Side-chain recognition in a minibinder for exodeoxyribonuclease III

A phenylalanine on a loop near the C-terminus, approached by both a strand and a helix of the binder, was the landmark of this site. It belonged to the target, exodeoxyribonuclease III from the Patescibacteria group, for which a 65-residue minibinder was varied. All structures and changes in binding described here were computational predictions, and none was observed in an experiment.

Target sequence: MAVFSKKKPLTIGTKIGLERFDNEGRSLRLDFAGFSLVNFYLPHGGRQKENLDYKLEVYEYLIIDYLRGFLKHQKKLVLAGDFNIAHKEIDLARPKENQNNIMFTPAERRQVDCLLALGFIDTFRQFHKEGGHYSWWPYSFEARKRNLGWRIDYIFVSLPLVFKLKDAFIFSQTIGSDHCPVGVEIAS

Starting binder: MDVLIVLDEEKGRIFVFIVEEKQIPEVVKKLLERGRIPSNILVGYPKDKPKEAYLDENGKVVIED

Backbone model:
């Protein structure tokens, strides 16, 4: 999990206050004078949902305890990373077949709804309304070639940044990982 | 799961990408082809202090230690 910047941050944080999550090294916050960036690698939850309760606990903590404090003071925030949830049916190739599968259960999707309701914007969806755009493909069943993918990597911005959004990107053709690059352009 | 931040203070632009390190040169190339990125690009590592990077005279991404 990495964040790259030419400008030095004022402060750096690696803990959100949830012991198991913090011990797994899943967050990095860089605080700049004009905004903060938080890079997340959220829990997957397991194919057999063996860690789904943990995943949901992490989301609930983020929304109620961690992020709310920053938004209370109208902070300009960028959240970037692997959220391990496809939000809506448009965000995966096979939504009906996955309605009760990890990364697309109703409980997980509600966490993304709550994140948006807290005051965040899904930057990709501000610019792209059509289906077929994914950030990750399983290695099996030639999923990448067949575009049987999931959009699970997000860049969210808090409301004070929304009118500064200029563009959002998924570079699906860039290989080298089972994920492809996901990006945003923001006026500063 | 790396994050690339590109700040262009003269143009007033910020780019944020979720990217693997080996994908960074292609991301930079795509941004340059779109006329979106000046010559100054930052690349760092997640668990250490951020590292700086730049485009050399041939347009190749060079990561500094």
């Amino acid at each position: 999990m990495a964040v790259f910047s030419k400008k030095k941050p004022l402060t750096i944080g690696t803990k959100i206050g949830l012991e198991r999550f913090d011990n797994e090294g899943r967050s990095l916050r860089l605080d700049f004078a004009g905004f903060s960036l938080v890079n997340f690698y959220l829990p997957h939850g397991g194919r057999q949902k063996e860690n789904l309760d943990y995943k949901l606990e992490v989301y609930e903590y983020l929304i109620i305890d961690y992020l709310r404090g920053f938004l209370k003071h109208q902070k300009k925030l960028v959240l970037a990373g692997d959220f391990n949830i496809a939000h809506k049916e448009i965000d995966l190739a096979r939504p009906k077949e996955n309605q009760n599968n990890i990364m697309f259960t109703p409980a997980e999707r509600r966490q993304v709804d709550c994140l948006l309701a807290l005051g965040f914007i899904d930057t990709f969806r501000q610019f792209h309304k059509e289906g077929g755009h994914y950030s990750w493909w399983p290695y099996s069943f030639e999923a990448r070639k067949r575009n049987l993918g999931w959009r699970i990597d997000y860049i969210f911005v808090s409301l004070p940044l929304v009118f500064k959004l200029k563009d959002a990107f998924i570079f699906s053709q860039t290989i080298g990982s089972d994920h492809c690059p996901v990006g945003v352009e923001i006026a500063s | 799961m790396d994050v690339l931040i590109v700040l262009d203070e003269e143009k007033g632009r910020i780019f944020v990408f979720i990217v693997e390190e080996k994908q960074i040169p292609e991301v930079v190339k795509k941004l340059l082809e779109r006329g979106r990125i000046p010559s100054n690009i930052l690349v760092g590592y997640p668990k250490d202090k951020p590292k700086e990077a730049y485009l050399d005279e041939n347009g190749k991404v060079v990561i500094e230690d």

The landmark, target Phe171, lay against binder Phe17, Val27 and Lys30. The binder's second strand paired through its backbone with target Val182, Val184 and Ile186, while its first strand ran along the target's N-terminal segment. Each design was made from, and compared with, the best one so far, called the parent.

(1) Arg13 to Gln and Phe17 to His, both in the binder's second strand, made predicted affinity fall steeply. Phe17 had rested against target Phe169, Phe171, Val182 and Gly183, whereas the smaller, more polar histidine only grazed Cys180, Pro181 and Val182. Gln13 lacked the backbone hydrogen bond that Arg13 had made to target Ser188, and the binder shifted. Loss of aromatic packing was a plausible cause, although the substitutions were not separated. Neither was kept.

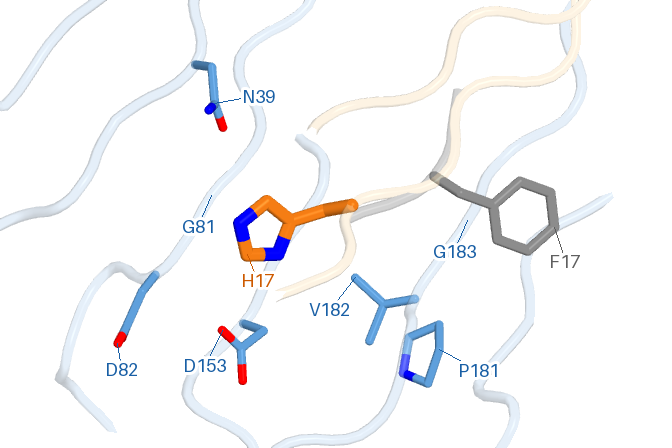
Binder Phe17 to His near target Pro181, Val182 and Gly183, with the old side chain in gray, the new one in orange and target residues in blue. The close-ups each come from a single predicted structure, whose polar contacts are dashed; the discussion ignores those that don't recur across predictions.

(2) With Met1 to Tyr at the N-terminus, and Lys22 to Trp and Val27 to Phe in the helix, the design underperformed in silico. Tyr1 added hydrogen bonds to target Asn39, His179 and Cys180. The larger helix residues found no new partners: Trp22 kept only a hydrogen bond to the backbone of target Gly176, and Phe27 met target Phe171 and Pro181 as valine had. Meanwhile binder Phe17 lost target Phe169 and Val182, suggesting that the added bulk disturbed existing packing. The parent stood.

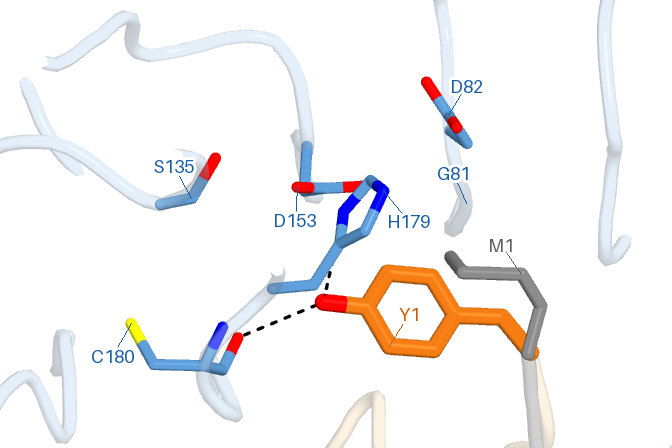
Binder Met1 to Tyr, with target Asp153, His179 and Cys180.

(3) Leu31 to Met in the helix and Leu42 to His in the third strand left predicted affinity essentially unchanged. Met31 brushed target Phe169 and Phe171, where leucine had made no lasting contact. His42 lay against target Phe4 and Lys6, whereas Leu42 had only skimmed Lys7. These gains may have been offset by binder Phe17 losing target Val182, and neither substitution was adopted.

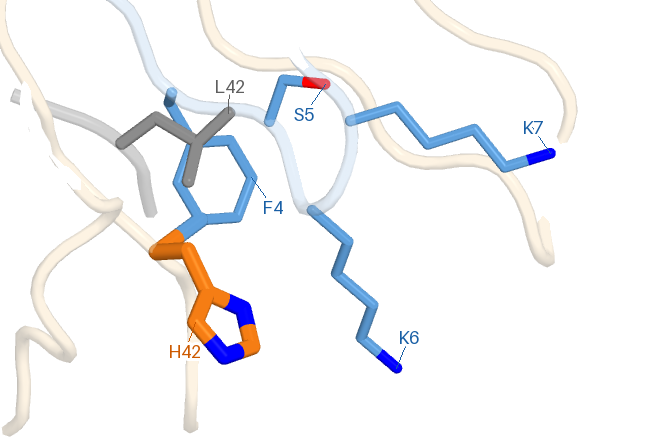
Binder Leu42 to His beside target residues Phe4 to Lys7.

(4) Val19 to Leu, in the second strand, and Gly59 to Asn, in the fifth, produced a design superior by the score. Leu19 covered target Pro181 as valine had, and its longer hydrocarbon chain may have fitted the ring better. Position 59 stayed off the interface. Binder Arg13 settled against target Lys166 and Glu185, while binder Glu9 lost its salt bridge to target Lys7. The contacts did not single out a cause, and both substitutions entered the new parent.

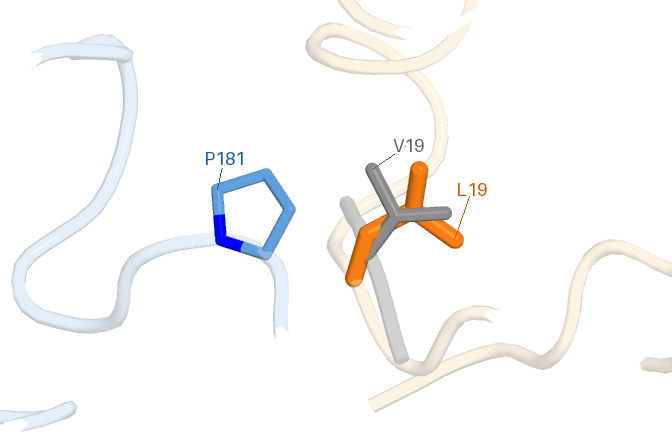
Binder Val19 to Leu next to target Pro181.

(5) For Ile14 to Asn in the second strand, together with Leu42 to Gln, the predicted effect was negative. Asn14 preserved the backbone pairing with target Ile186 and hydrogen-bonded to Ser188, but gave up isoleucine's contact with target Phe4. Gln42 left target Phe32 for Ser5, Lys7 and Lys8. Amides pay a price for leaving water, and their new hydrogen bonds apparently did not make up for the lost nonpolar packing. Both were discarded.

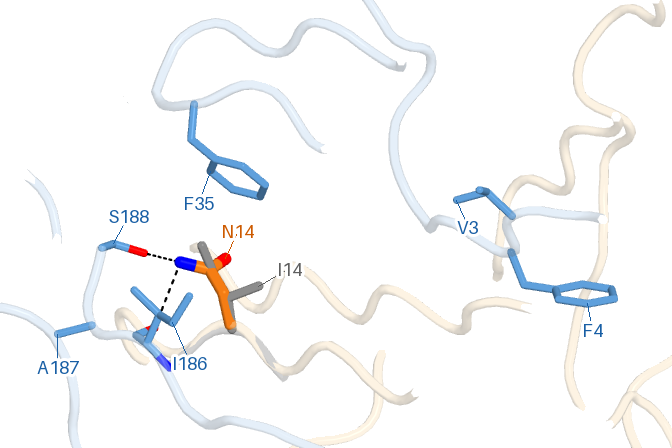
Binder Ile14 to Asn among target Phe4, Phe35, Ile186 and Ser188.

(6) A design combining Met1 to Ala, Ile5 to Val and Leu42 to Tyr was inferior by the score. Ala1 made a backbone hydrogen bond to target Asn39 but no longer reached His179. In the first strand, Val5 only grazed target Phe32 and Leu37, against which isoleucine had sat firmly. Tyr42 lost leucine's contact with target Phe32, and the binder moved. Thinner coverage of this hydrophobic patch probably contributed, and the parent was retained.

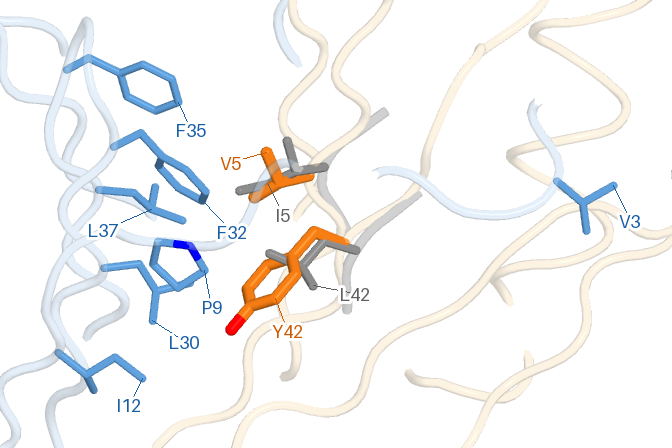
Binder Ile5 to Val and Leu42 to Tyr, with target Leu30, Phe32, Phe35 and Leu37.

(7) Ile5 to Phe, Leu7 to Arg and Gln23 to Arg together had a neutral predicted effect. Phe5 kept target Phe32 and exchanged Leu37 for Phe35, so the contact stayed hydrophobic. Arg7, also in the first strand, moved from target Phe4 and Ser5 to Lys7. In the helix, Arg23 preserved glutamine's contacts with target Thr174, Pro181 and the Ile175 backbone, but not the hydrogen bond to His179. The set was tolerated but not carried forward.

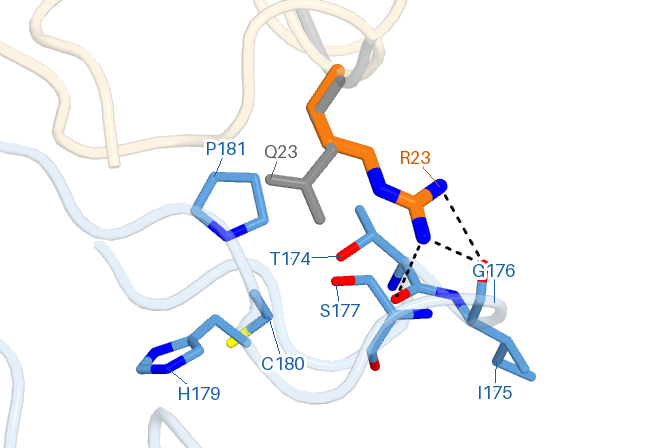
Binder Gln23 to Arg, with target Thr174, Ile175, His179 and Pro181.

(8) Asn40 to Lys, alone in the third strand, outperformed the parent in silico. Asparagine had leaned on target Lys6, whereas lysine lay against Ser5, and binder Met1 gained a backbone hydrogen bond to target Asn39. No salt bridge appeared, so the benefit may have come from a better seating of the target's N-terminal segment. This design became the parent.

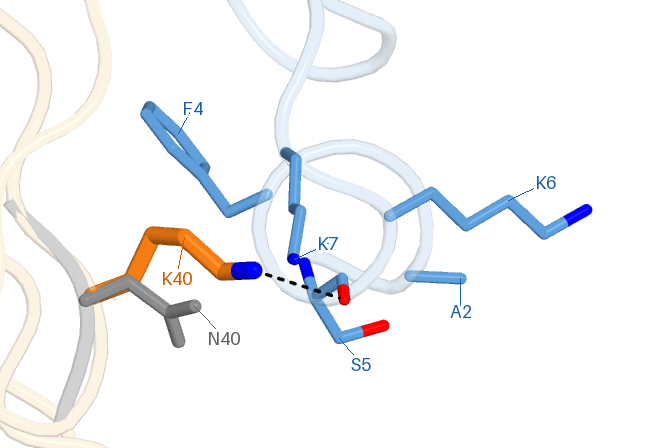
Binder Asn40 to Lys along target Phe4, Ser5 and Lys6.

(9) Pro46 to Lys, in the loop after the third strand, had a strongly negative predicted effect. Proline had lightly touched target Gly25 and Ser27. Lysine instead met target Ala2 and paired with the backbone of target Val3, while binder Lys47 lost target Gly25. Removing proline frees the backbone and supplies a hydrogen-bond donor, which here may have encouraged a less favorable arrangement. The substitution was not kept.

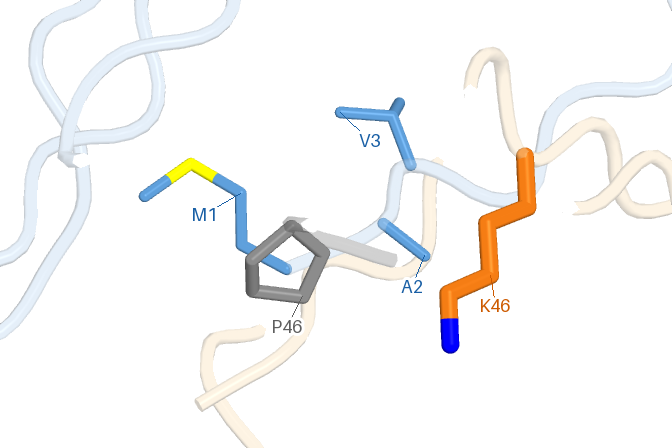
Binder Pro46 to Lys near target Met1, Ala2 and Val3, with the old binder laid onto the new pose.

(10) When Leu7 to Phe accompanied Pro46 to Lys, the design was far inferior by the score. Phe7 traded target Phe4 for Lys7, Phe32 and Phe35, and binder Ile14 also lost target Phe4. Lys46 again lay on target Ala2, away from proline's former neighbors. Since the lysine alone had caused a large predicted loss, the phenylalanine need not have been at fault, but it offered no rescue. The parent stayed.

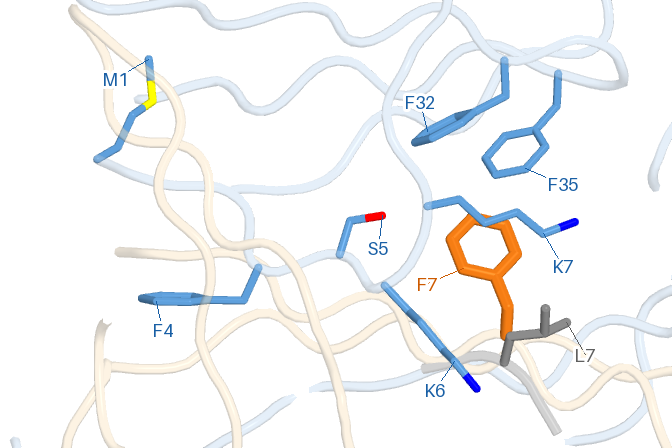
Binder Leu7 to Phe, with target Phe4, Lys7, Phe32 and Phe35.

(11) Predicted affinity fell with Asp65 to Asn, at the binder's C-terminus. The substitution removed a negative charge, but neither residue had a lasting partner on the target, so the contacts did not explain the result. The parent kept its aspartate.

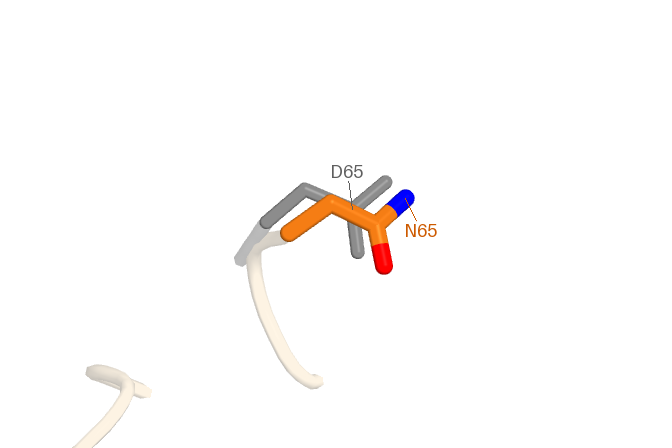
Binder Asp65 to Asn, with no target residue close enough to be drawn.

(12) Pro25 to Gln in the helix, combined with Pro46 to Lys and Asp65 to Asn, made predicted affinity rise. Positions 25 and 65 remained clear of the target. Where proline had only skimmed the surface, Lys46 now lay against target Arg26, Ser27, Asn39, Phe40 and Tyr41 and hydrogen-bonded to Asn39, a setting suited to a long chain with a polar tip. Lys46 and Asn65 had each been unfavorable alone, so the gain belonged to the combination. Gln25 may have changed how the binder sat, but it was never tested by itself. All three passed into the new parent.

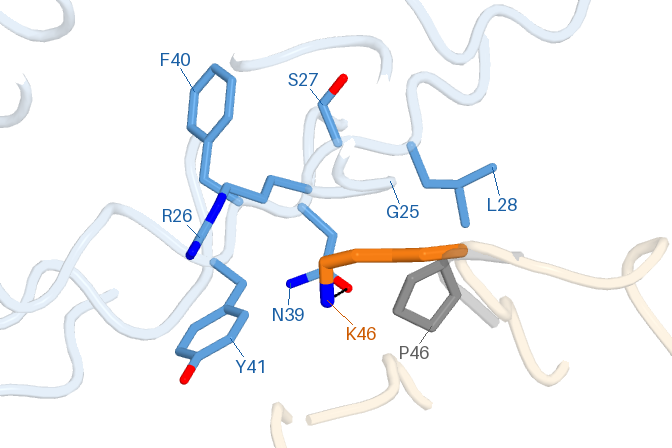
Binder Pro46 to Lys, with target Arg26, Ser27, Asn39, Phe40 and Tyr41.

(13) Lys46 to Ile underperformed in silico. The branched, nonpolar side chain met target Phe4 and Leu30, abandoning lysine's packing and its hydrogen bond to target Asn39. Binder Val3 and Ile5 also lost target Leu37. In this background, lysine's reach and amino group appeared to matter, and it was retained.

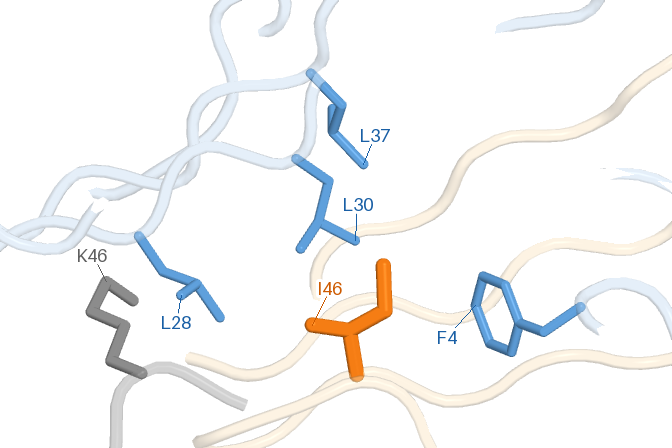
Binder Lys46 to Ile near target Phe4, Leu28, Leu30 and Leu37, with the old binder laid onto the new pose.

(14) Lys30 to Arg, in the helix, performed on a par with the parent in silico. Both side chains rested on target Phe171, consistent with either long, cationic residue being able to cover the ring. Lysine remained.

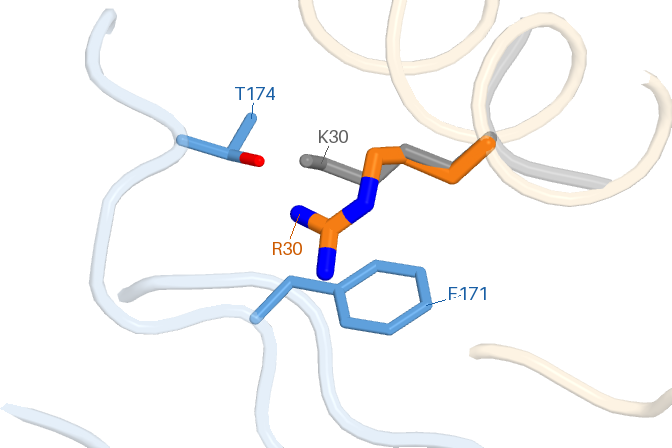
Binder Lys30 to Arg beside target Phe171 and Thr174.

(15) The predicted effect of Leu7 to Tyr was negligible. Tyrosine lay on target Lys7 in place of Phe4, and binder Glu9 formed a salt bridge with that same lysine. The target's N-terminal segment seemed to accommodate either arrangement, and leucine was kept.

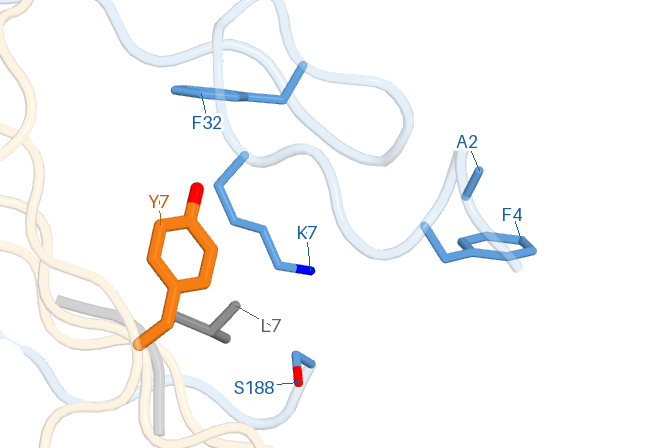
Binder Leu7 to Tyr, with target Phe4, Lys7 and Phe32.

(16) Val3 to Asp in the first strand and Glu9 to Leu in the following loop lowered predicted affinity. Valine had nestled against target Leu37 and Asn39, but aspartate only brushed Asn39, and binder Ile5 lost target Phe32. Position 9 had no stable contact before or after. A carboxylate beside a hydrophobic patch was the likelier cause, though it was not isolated. Neither substitution was adopted.

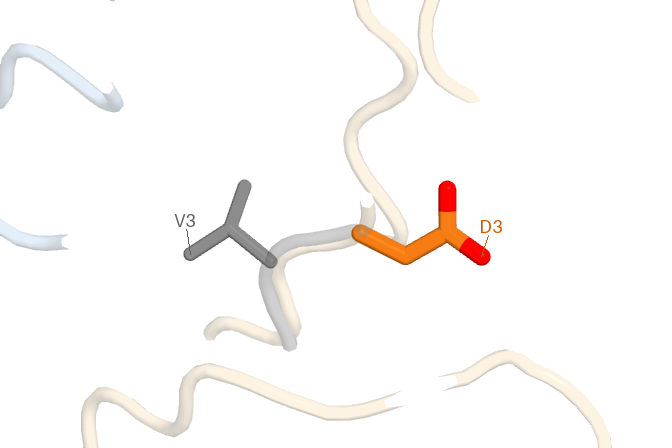
Binder Val3 to Asp, with the old binder laid onto the new pose and no target residue close enough to be drawn.

(17) Arg13 to Met was about equal to the parent by the score. Arginine had formed a salt bridge with target Glu185 while lying close to the like charge of Lys166. Methionine packed against both and against target Ala187, so attraction and repulsion may have been removed together. This tolerance also pointed, indirectly, to Phe17 as the source of the loss in design 1. The parent was unchanged.

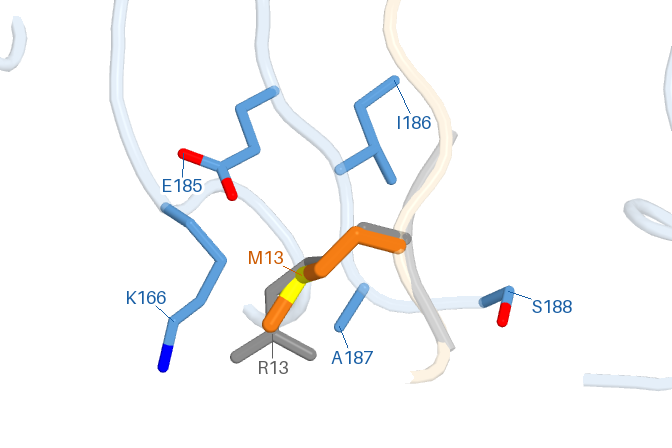
Binder Arg13 to Met, with target Lys166, Glu185 and Ala187.

The best binder overall was design 12, which carried Val19 to Leu, Pro25 to Gln, Asn40 to Lys, Pro46 to Lys, Gly59 to Asn and Asp65 to Asn. It far outperformed the starting binder in silico, and its interface was predicted with confidence.

Final binder: MDVLIVLDEEKGRIFVFILEEKQIQEVVKKLLERGRIPSKILVGYKKDKPKEAYLDENNKVVIEN

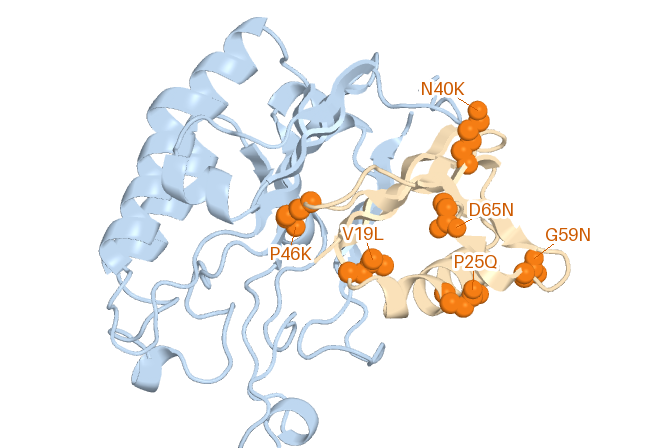
The whole final complex, with the target in pale blue, the binder in pale orange and the side chains that differ from the start as orange spheres.

The predictions favored a binder strand paired with target Val182, Val184 and Ile186 and bearing nonpolar side chains: Ile14 against target Phe4, an aromatic residue at 17 against target Phe169 and Phe171, Ile18 against target Ala80 and Gly81, and Leu19 on target Pro181. They also favored hydrophobic residues at binder positions 3, 5 and 42 over target Leu37 and Phe32. Most of these preferences were inferred from contacts or from grouped substitutions. Single substitutions supported lysine at binder position 40, and lysine over isoleucine at 46, where it reached target Asn39 and improved on proline only in the company of Gln25 and Asn65.

Binder positions 7, 13 and 30 accepted other large side chains with little predicted change. The designs to avoid, by these predictions, were those that replaced nonpolar packing with polar or charged groups, shortened the side chains at binder positions 1 and 5, or added aromatic bulk at 1, 22 and 27 together. Extra hydrogen bonds did not appear to compensate for lost hydrophobic contact.